# Side-chain swaps in an antibody Fv against a DUF2789 domain-containing protein

The surface that this antibody Fv covers on its target, a DUF2789 domain-containing protein, combines a loop patch of prolines and other hydrophobic residues with acidic side chains, most of them on neighbouring helices.

Target sequence: MDTSKHTFSTLFQQLGLAADSDSIEDFIVRYSPLPSEVALQDAPFWSDSQAQFLEEGLEDDSDWAEIIDELDARMRH

Starting Fv: VH: QVQLVQSGAEVKKPGASVKVSCKGSGYNFAQAVIHWVRQAPGQRLEWIGEILIKYLIPKYNQKFKGRVTLTVDISASTAYMELSSLRSEDTAVYYCARMVKTRYSFSSIWGQGTLVTVSS VL: DVVMTQSPLSLPVTPGEPASISCRSSQSIRRSYSLRRLNWYLQKPGQSPQLLIYGASNRASGVPDRFSGSGSGTDFTLKISRVEAEDVGVYYCMQYTPSSYTFGQGTKVEIK

Folding the sequences together gives this model.
Amino acid sequence: MDTSKHTFSTLFQQLGLAADSDSIEDFIVRYSPLPSEVALQDAPFWSDSQAQFLEEGLEDDSDWAEIIDELDARMRH
Amino acid sequence: QVQLVQSGAEVKKPGASVKVSCKGSGYNFAQAVIHWVRQAPGQRLEWIGEILIKYLIPKYNQKFKGRVTLTVDISASTAYMELSSLRSEDTAVYYCARMVKTRYSFSSIWGQGTLVTVSS
Amino acid sequence: DVVMTQSPLSLPVTPGEPASISCRSSQSIRRSYSLRRLNWYLQKPGQSPQLLIYGASNRASGVPDRFSGSGSGTDFTLKISRVEAEDVGVYYCMQYTPSSYTFGQGTKVEIK
């Protein structure tokens, strides 16, 4: 059985960030709300490699698109 | 009616610094991204950097790292670009631009440009 | 670093005739959702650059429909179906990433 559904924890691990629930919440709170003039992957707090991963993860074929969209939504509030 | 108005032309000697201002109106300045771009005489446009005002986080073209500083004064709705250790090659028109990059669109509005001349 | 190469660099045209400008990138241009990270700008004499086309093919607000953009991968084209006198100036393609913006050399369009 494929158990590779992505969560915020697996997303943050992939980004090389602390992936425990408190660290994830602290990150979201620190940078929210992200301005409407800025796409998530264009935000200045990503490294170049993190931004590229997010951009590629939003492509139609990516397993990551759903969880990245969920992060985007969480960061607009 | 978004508008960016830049400071006037400057003449500088090699080794000096210049600080160009860019005053914005007609949009939410505190939420904006302001870019800086220059154009030397007869040359292509060259990106200097950007600052996302909400976070006060600049990004710089590596060519200018160490010589450029981007800052803002939110109460004055004004962005600044300071370029240090000027050389004759830095003679150019310097533009500020507000750029909006969403999932669905891109838009930009540019200031009128500021000529900076570096000569001895 | 992505290098943007335009051709031709100079394009004299007769009013009413079509014009076509090519832009080639050294690397495939990435896409954010449905928008390619490629824009076209016009800098009219004595003016600041103005956005014409974003996402390779979308006209910016207020841009006449005689301007169109196309392309993908590394090869992009701006077309003007019927050049008017007000279209003179230098046309630039630009690609961008989250941390870098790179312009082509420019194509000077002028009336002959």

All structures and binding effects are computed rather than measured. Binder residues are marked HC (heavy chain) or LC (light chain), and unmarked residues belong to the target. Numbering is sequential along each chain. Each mutant derives from, and is compared with, the current lead, initially the starting Fv.

1. In HC K54W/LC S32T, the original lysine lies against P33 and P35 and hydrogen-bonds to the P33 backbone, while the serine bonds to Q41. Predicted binding is essentially unchanged, and neither swap is kept. Tryptophan retains only P35, and threonine turns to E55 and L58, so gains may offset losses.

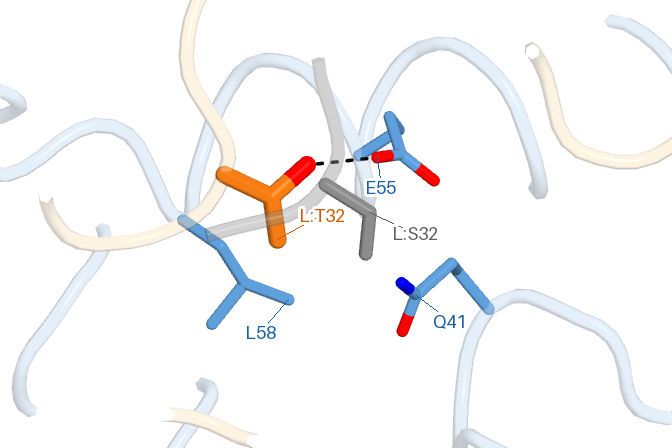
LC S32T beside Q41, E55 and L58, with the old side chain gray, the new one orange and target residues blue. The close-ups each come from a single predicted structure, whose polar contacts are dashed; only those that persist from model to model count as bonds in the text.

2. HC R98S/LC R37Y replaces arginines that form salt bridges, the first with E37 and the second with D42 and E55. The modelled interaction gets much weaker. No reliable pose emerges; lost charge pairing is the likely cause, though either swap could dominate.

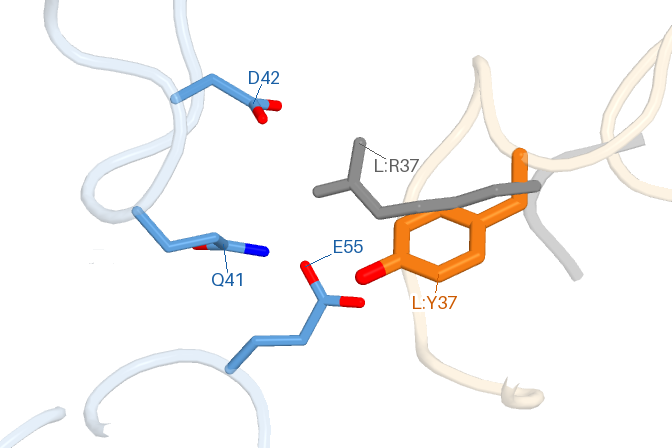
LC R37Y, laid onto the earlier pose, with Q41, D42 and E55.

3. HC K101Y/LC R30P alters a lysine that rests on D42 and makes backbone-to-backbone hydrogen bonds with E37 and A39, and an arginine paired with E56. Predicted binding is reduced. The A39 bond and E56 salt bridge disappear, and the acidic surface probably disfavors losing positive charge.

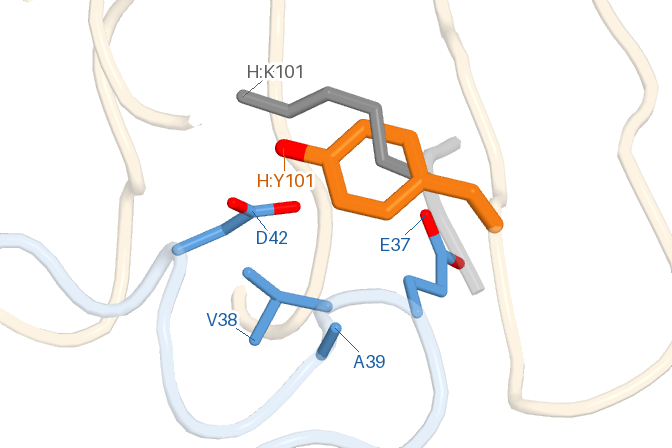
HC K101Y with E37, V38, A39 and D42.

4. HC Y55W enlarges a tyrosine that hydrogen-bonds to the Y31 backbone and nestles among Y31, L34, P35, P44 and F45. This mutant is expected to be a weaker binder. Tryptophan reaches V38 but loses Y31, suggesting that tyrosine's size and hydroxyl suit this patch better.

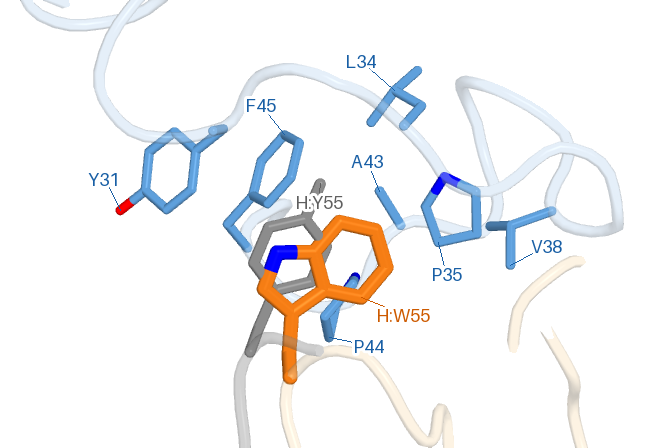
HC Y55W among Y31, L34, P35, V38, P44 and F45.

5. HC K101F/LC Y33F changes the lysine over D42 and a tyrosine touching L58. The modelled interaction gets weaker. The backbone bonds and L58 contact survive, so the cost may lie in the missing charge or hydroxyl.

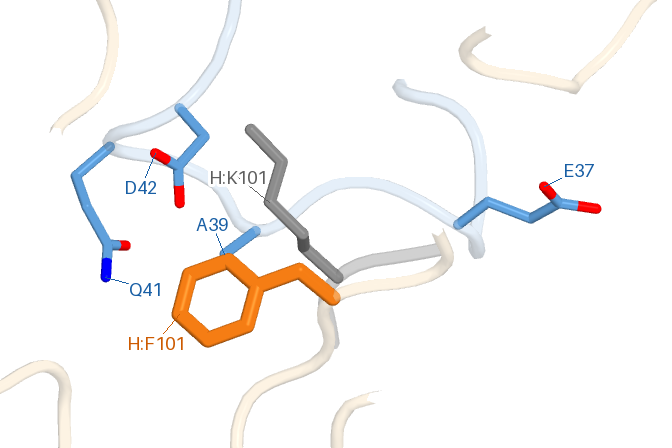
HC K101F with E37, A39, Q41 and D42.

6. HC K59W/LC R37H exchanges a lysine lying on P44 and the arginine bridging D42 and E55. Predicted binding is sharply reduced, with no dependable placement of the Fv. Histidine, shorter and mostly neutral, probably cannot sustain those bridges, although the bulky tryptophan may also interfere.

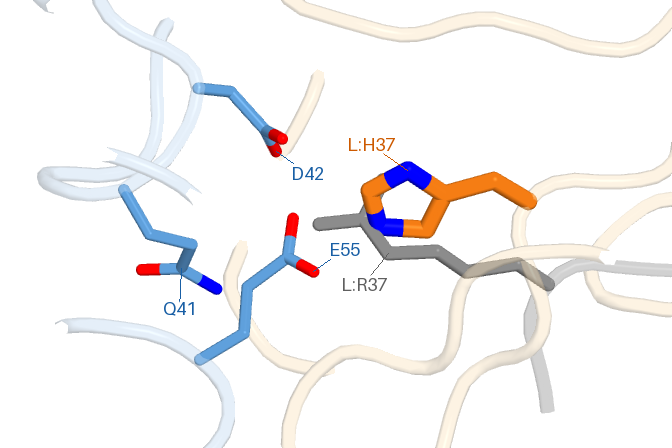
LC R37H near Q41, D42 and E55.

7. HC R103K replaces the arginine paired with D69 and D72. Predicted binding stays about the same, and the swap is not adopted. Lysine preserves the salt bridges, implying that charge matters more here than arginine's shape.

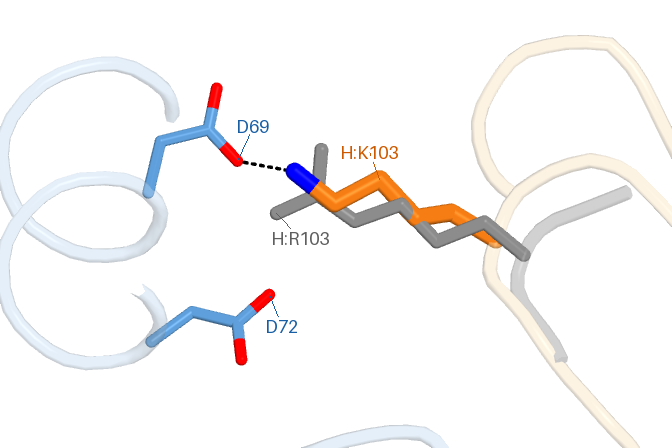
HC R103K with D69 and D72.

8. HC V100A/LC Y33F trims a valine against E37 and the tyrosine against L58. A weaker binder is expected. Both contacts persist, but HC CDR2 loses some packing on P33, L34 and V38. Since mutant 5 shares LC Y33F, the hydroxyl may matter, though neither mutant isolates it.

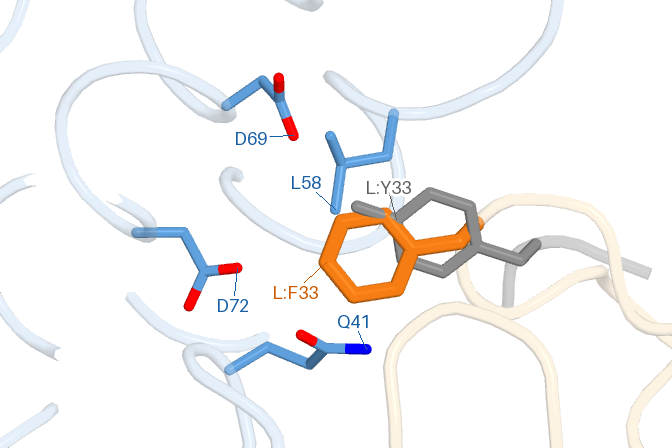
LC Y33F with Q41, L58, D69 and D72.

9. HC K54Y/LC P98N changes the lysine on P33 and P35 and a proline touching A51. Predicted binding is improved, and this becomes the current lead. In a shifted pose, tyrosine lies on P35, the asparagine backbone bonds to E55, and HC Q31 gains hydrogen bonds, while HC Y55 releases Y31. The gain may reflect this repositioning and cannot be assigned to either swap.

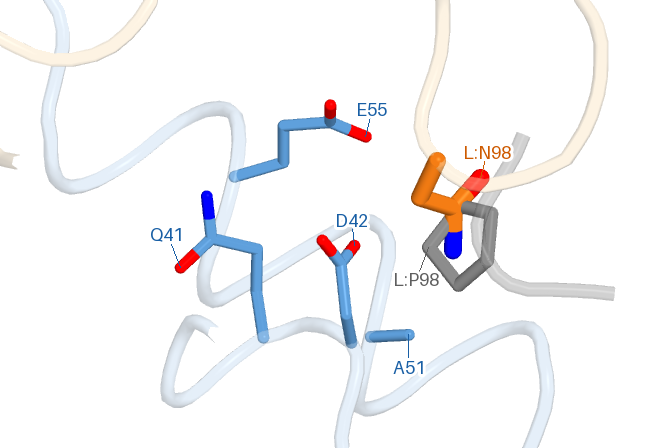
LC P98N with Q41, D42, A51 and E55.

10. HC Q31R/HC A32N replaces a glutamine that touches P35 and bonds to the S36 and E37 backbones, and an alanine grazing E37. The modelled interaction becomes far weaker. No trustworthy pose remains, perhaps because larger side chains crowd the target loop.

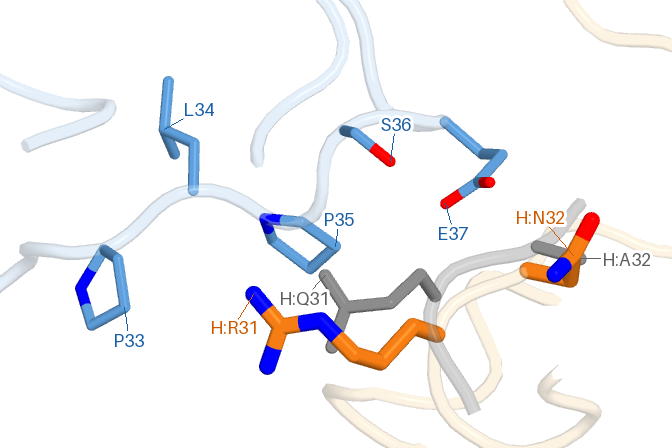
HC Q31R/HC A32N beside the loop from P33 to E37.

11. In HC V33G/LC S32V, the original valine presses on V38 and the serine just brushes L58. Predicted binding is greatly reduced, and the arrangement of the complex is uncertain. Glycine removes hydrophobic packing and may loosen its loop, but the LC swap could contribute.

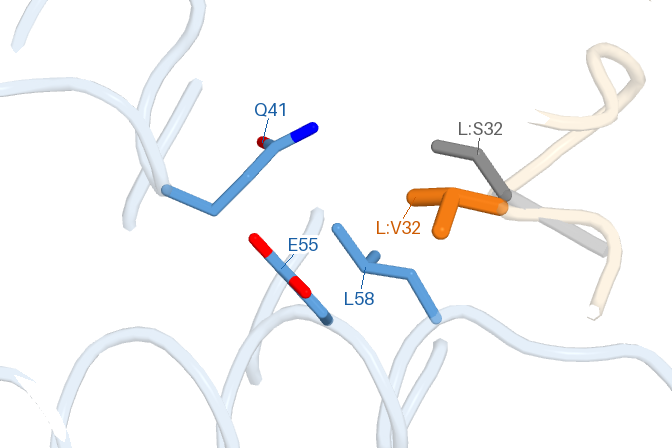
LC S32V with Q41, E55 and L58.

12. HC Q31N/HC R103S shortens the glutamine along P35 to E37 and the arginine now paired with D69. The result is expected to be a much weaker binder. Without a reliable pose the cause is unclear, but lost charge would agree with the tolerance for lysine in mutant 7.

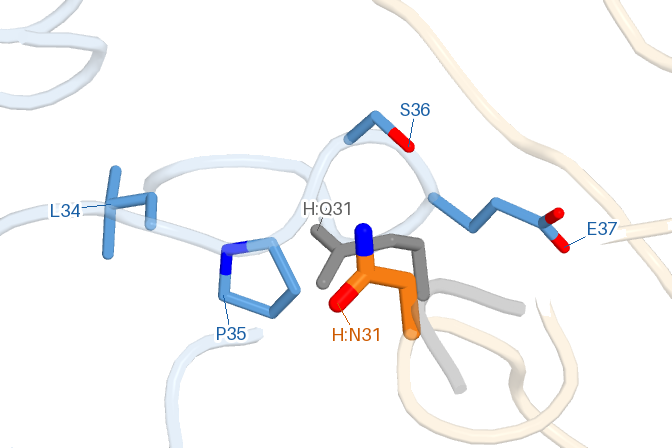
HC Q31N with L34, P35, S36 and E37.

13. LC N98K replaces the asparagine whose backbone bonds to E55. The modelled interaction hardly changes, and the current lead stands. Lysine instead rests on A51, apparently an even trade, and its charge finds no salt bridge.

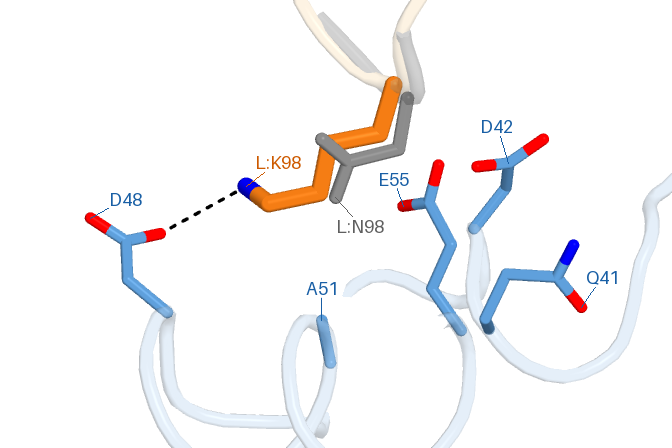
LC N98K with Q41, D42, D48, A51 and E55.

14. HC Y55W/LC R31P alters the tyrosine now on P35, V38 and P44, and an arginine at the fringe of E59 and D60. Predicted binding is reduced. The pose shifts, tryptophan adds L34 and A43, and proline makes no lasting contact. Tryptophan may again fit poorly, as in mutant 4, or proline may constrain its loop.

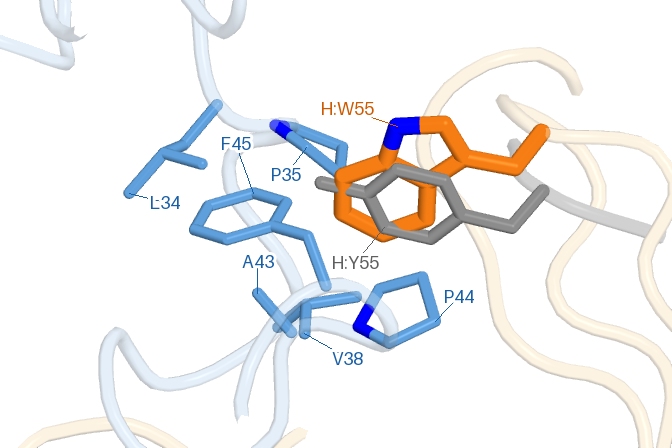
HC Y55W among L34, P35, V38, A43, P44 and F45.

15. HC L52F exchanges a leucine that contacts V38. The modelled interaction gets stronger, making this the current lead. Phenylalanine spans V38 and P44, and as the pose shifts HC Y55 regains Y31 and F45. Fuller hydrophobic packing apparently outweighs losing the HC Q31 hydrogen bonds and a salt bridge from HC K101 to D42.

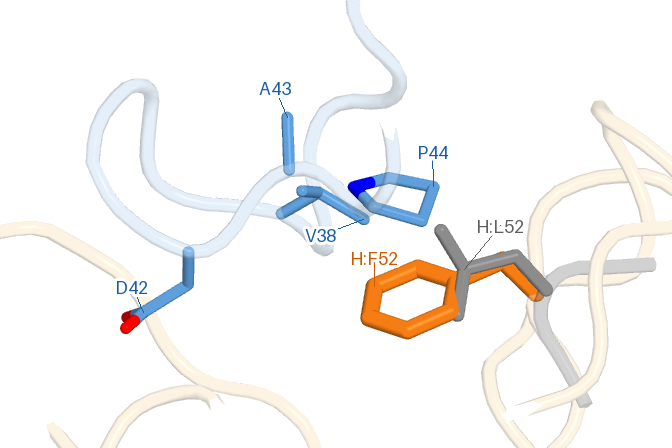
HC L52F with V38, D42, A43 and P44, the old binder laid onto the new pose.

16. HC F52S/LC N98K replaces that phenylalanine on V38 and P44, and the asparagine, which now bonds to D48 and touches A51. Predicted binding falls steeply. Serine keeps only P44, while lysine leaves D48 for W46. Because LC N98K is tolerated in mutant 13, the missing ring is the likelier cause, although the pose differs there.

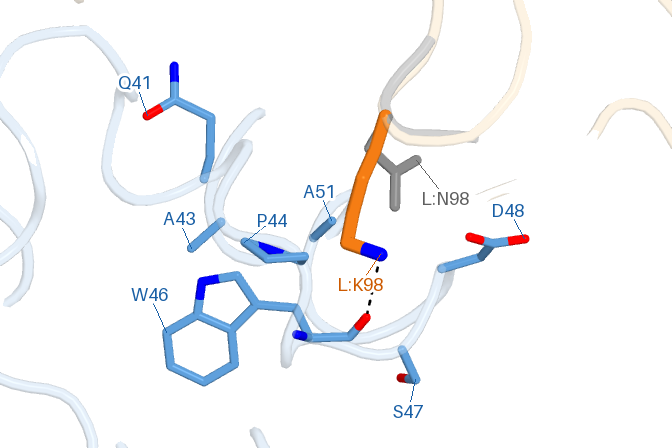
LC N98K with P44, W46, S47, D48 and A51.

17. HC Y54K/LC R31K reverts the tyrosine on P35 and changes an arginine that skims E55 and E59. A stronger binder is expected, and both swaps are kept. HC K54 covers P33 as well as P35, while LC K31 only grazes E55. Restored charge and packing may help, but neither swap is isolated.

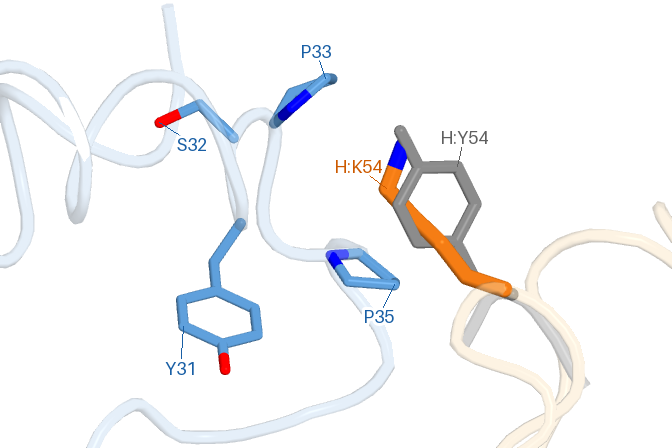
HC Y54K with Y31, S32, P33 and P35.

Mutant 17 is the best design overall and differs from the start by HC L52F/LC R31K/LC P98N. Its predicted binding is greatly improved over the starting Fv, with moderate confidence in the modelled interface.

Final Fv: VH: QVQLVQSGAEVKKPGASVKVSCKGSGYNFAQAVIHWVRQAPGQRLEWIGEIFIKYLIPKYNQKFKGRVTLTVDISASTAYMELSSLRSEDTAVYYCARMVKTRYSFSSIWGQGTLVTVSS VL: DVVMTQSPLSLPVTPGEPASISCRSSQSIRKSYSLRRLNWYLQKPGQSPQLLIYGASNRASGVPDRFSGSGSGTDFTLKISRVEAEDVGVYYCMQYTNSSYTFGQGTKVEIK

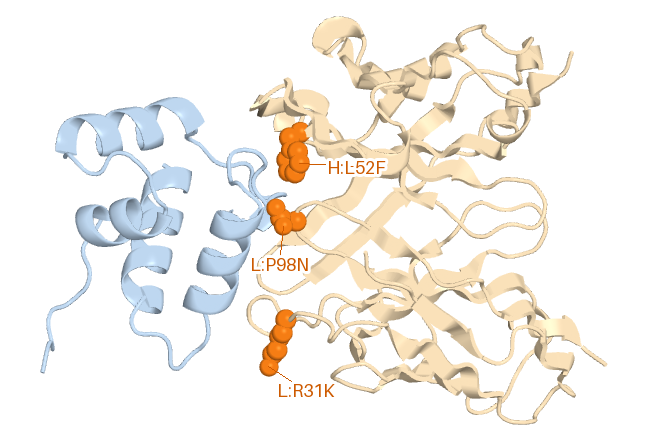
The final complex, with the target pale blue, the binder pale orange and side chains that differ from the start as orange spheres.

The predictions favor aromatic packing on the target's hydrophobic loops: phenylalanine at HC 52 over V38 and P44, and tyrosine at HC 55, where it can also bond to the Y31 backbone. HC K54 extends this cover to P33. They also favor positive charge facing the acidic residues, with HC R98 at E37, HC K101 near D42, LC R37 at D42 and E55, and arginine or lysine at HC 103 for D69 and D72. Small polar residues, LC N98 and LC S99, engage D48.

Tryptophan at HC 55 is disfavored. On the less direct evidence of paired swaps, so are neutralizing those basic positions, shrinking HC 33, HC 52 or HC 100, enlarging HC 31 and HC 32 together, and removing the hydroxyl of LC Y33.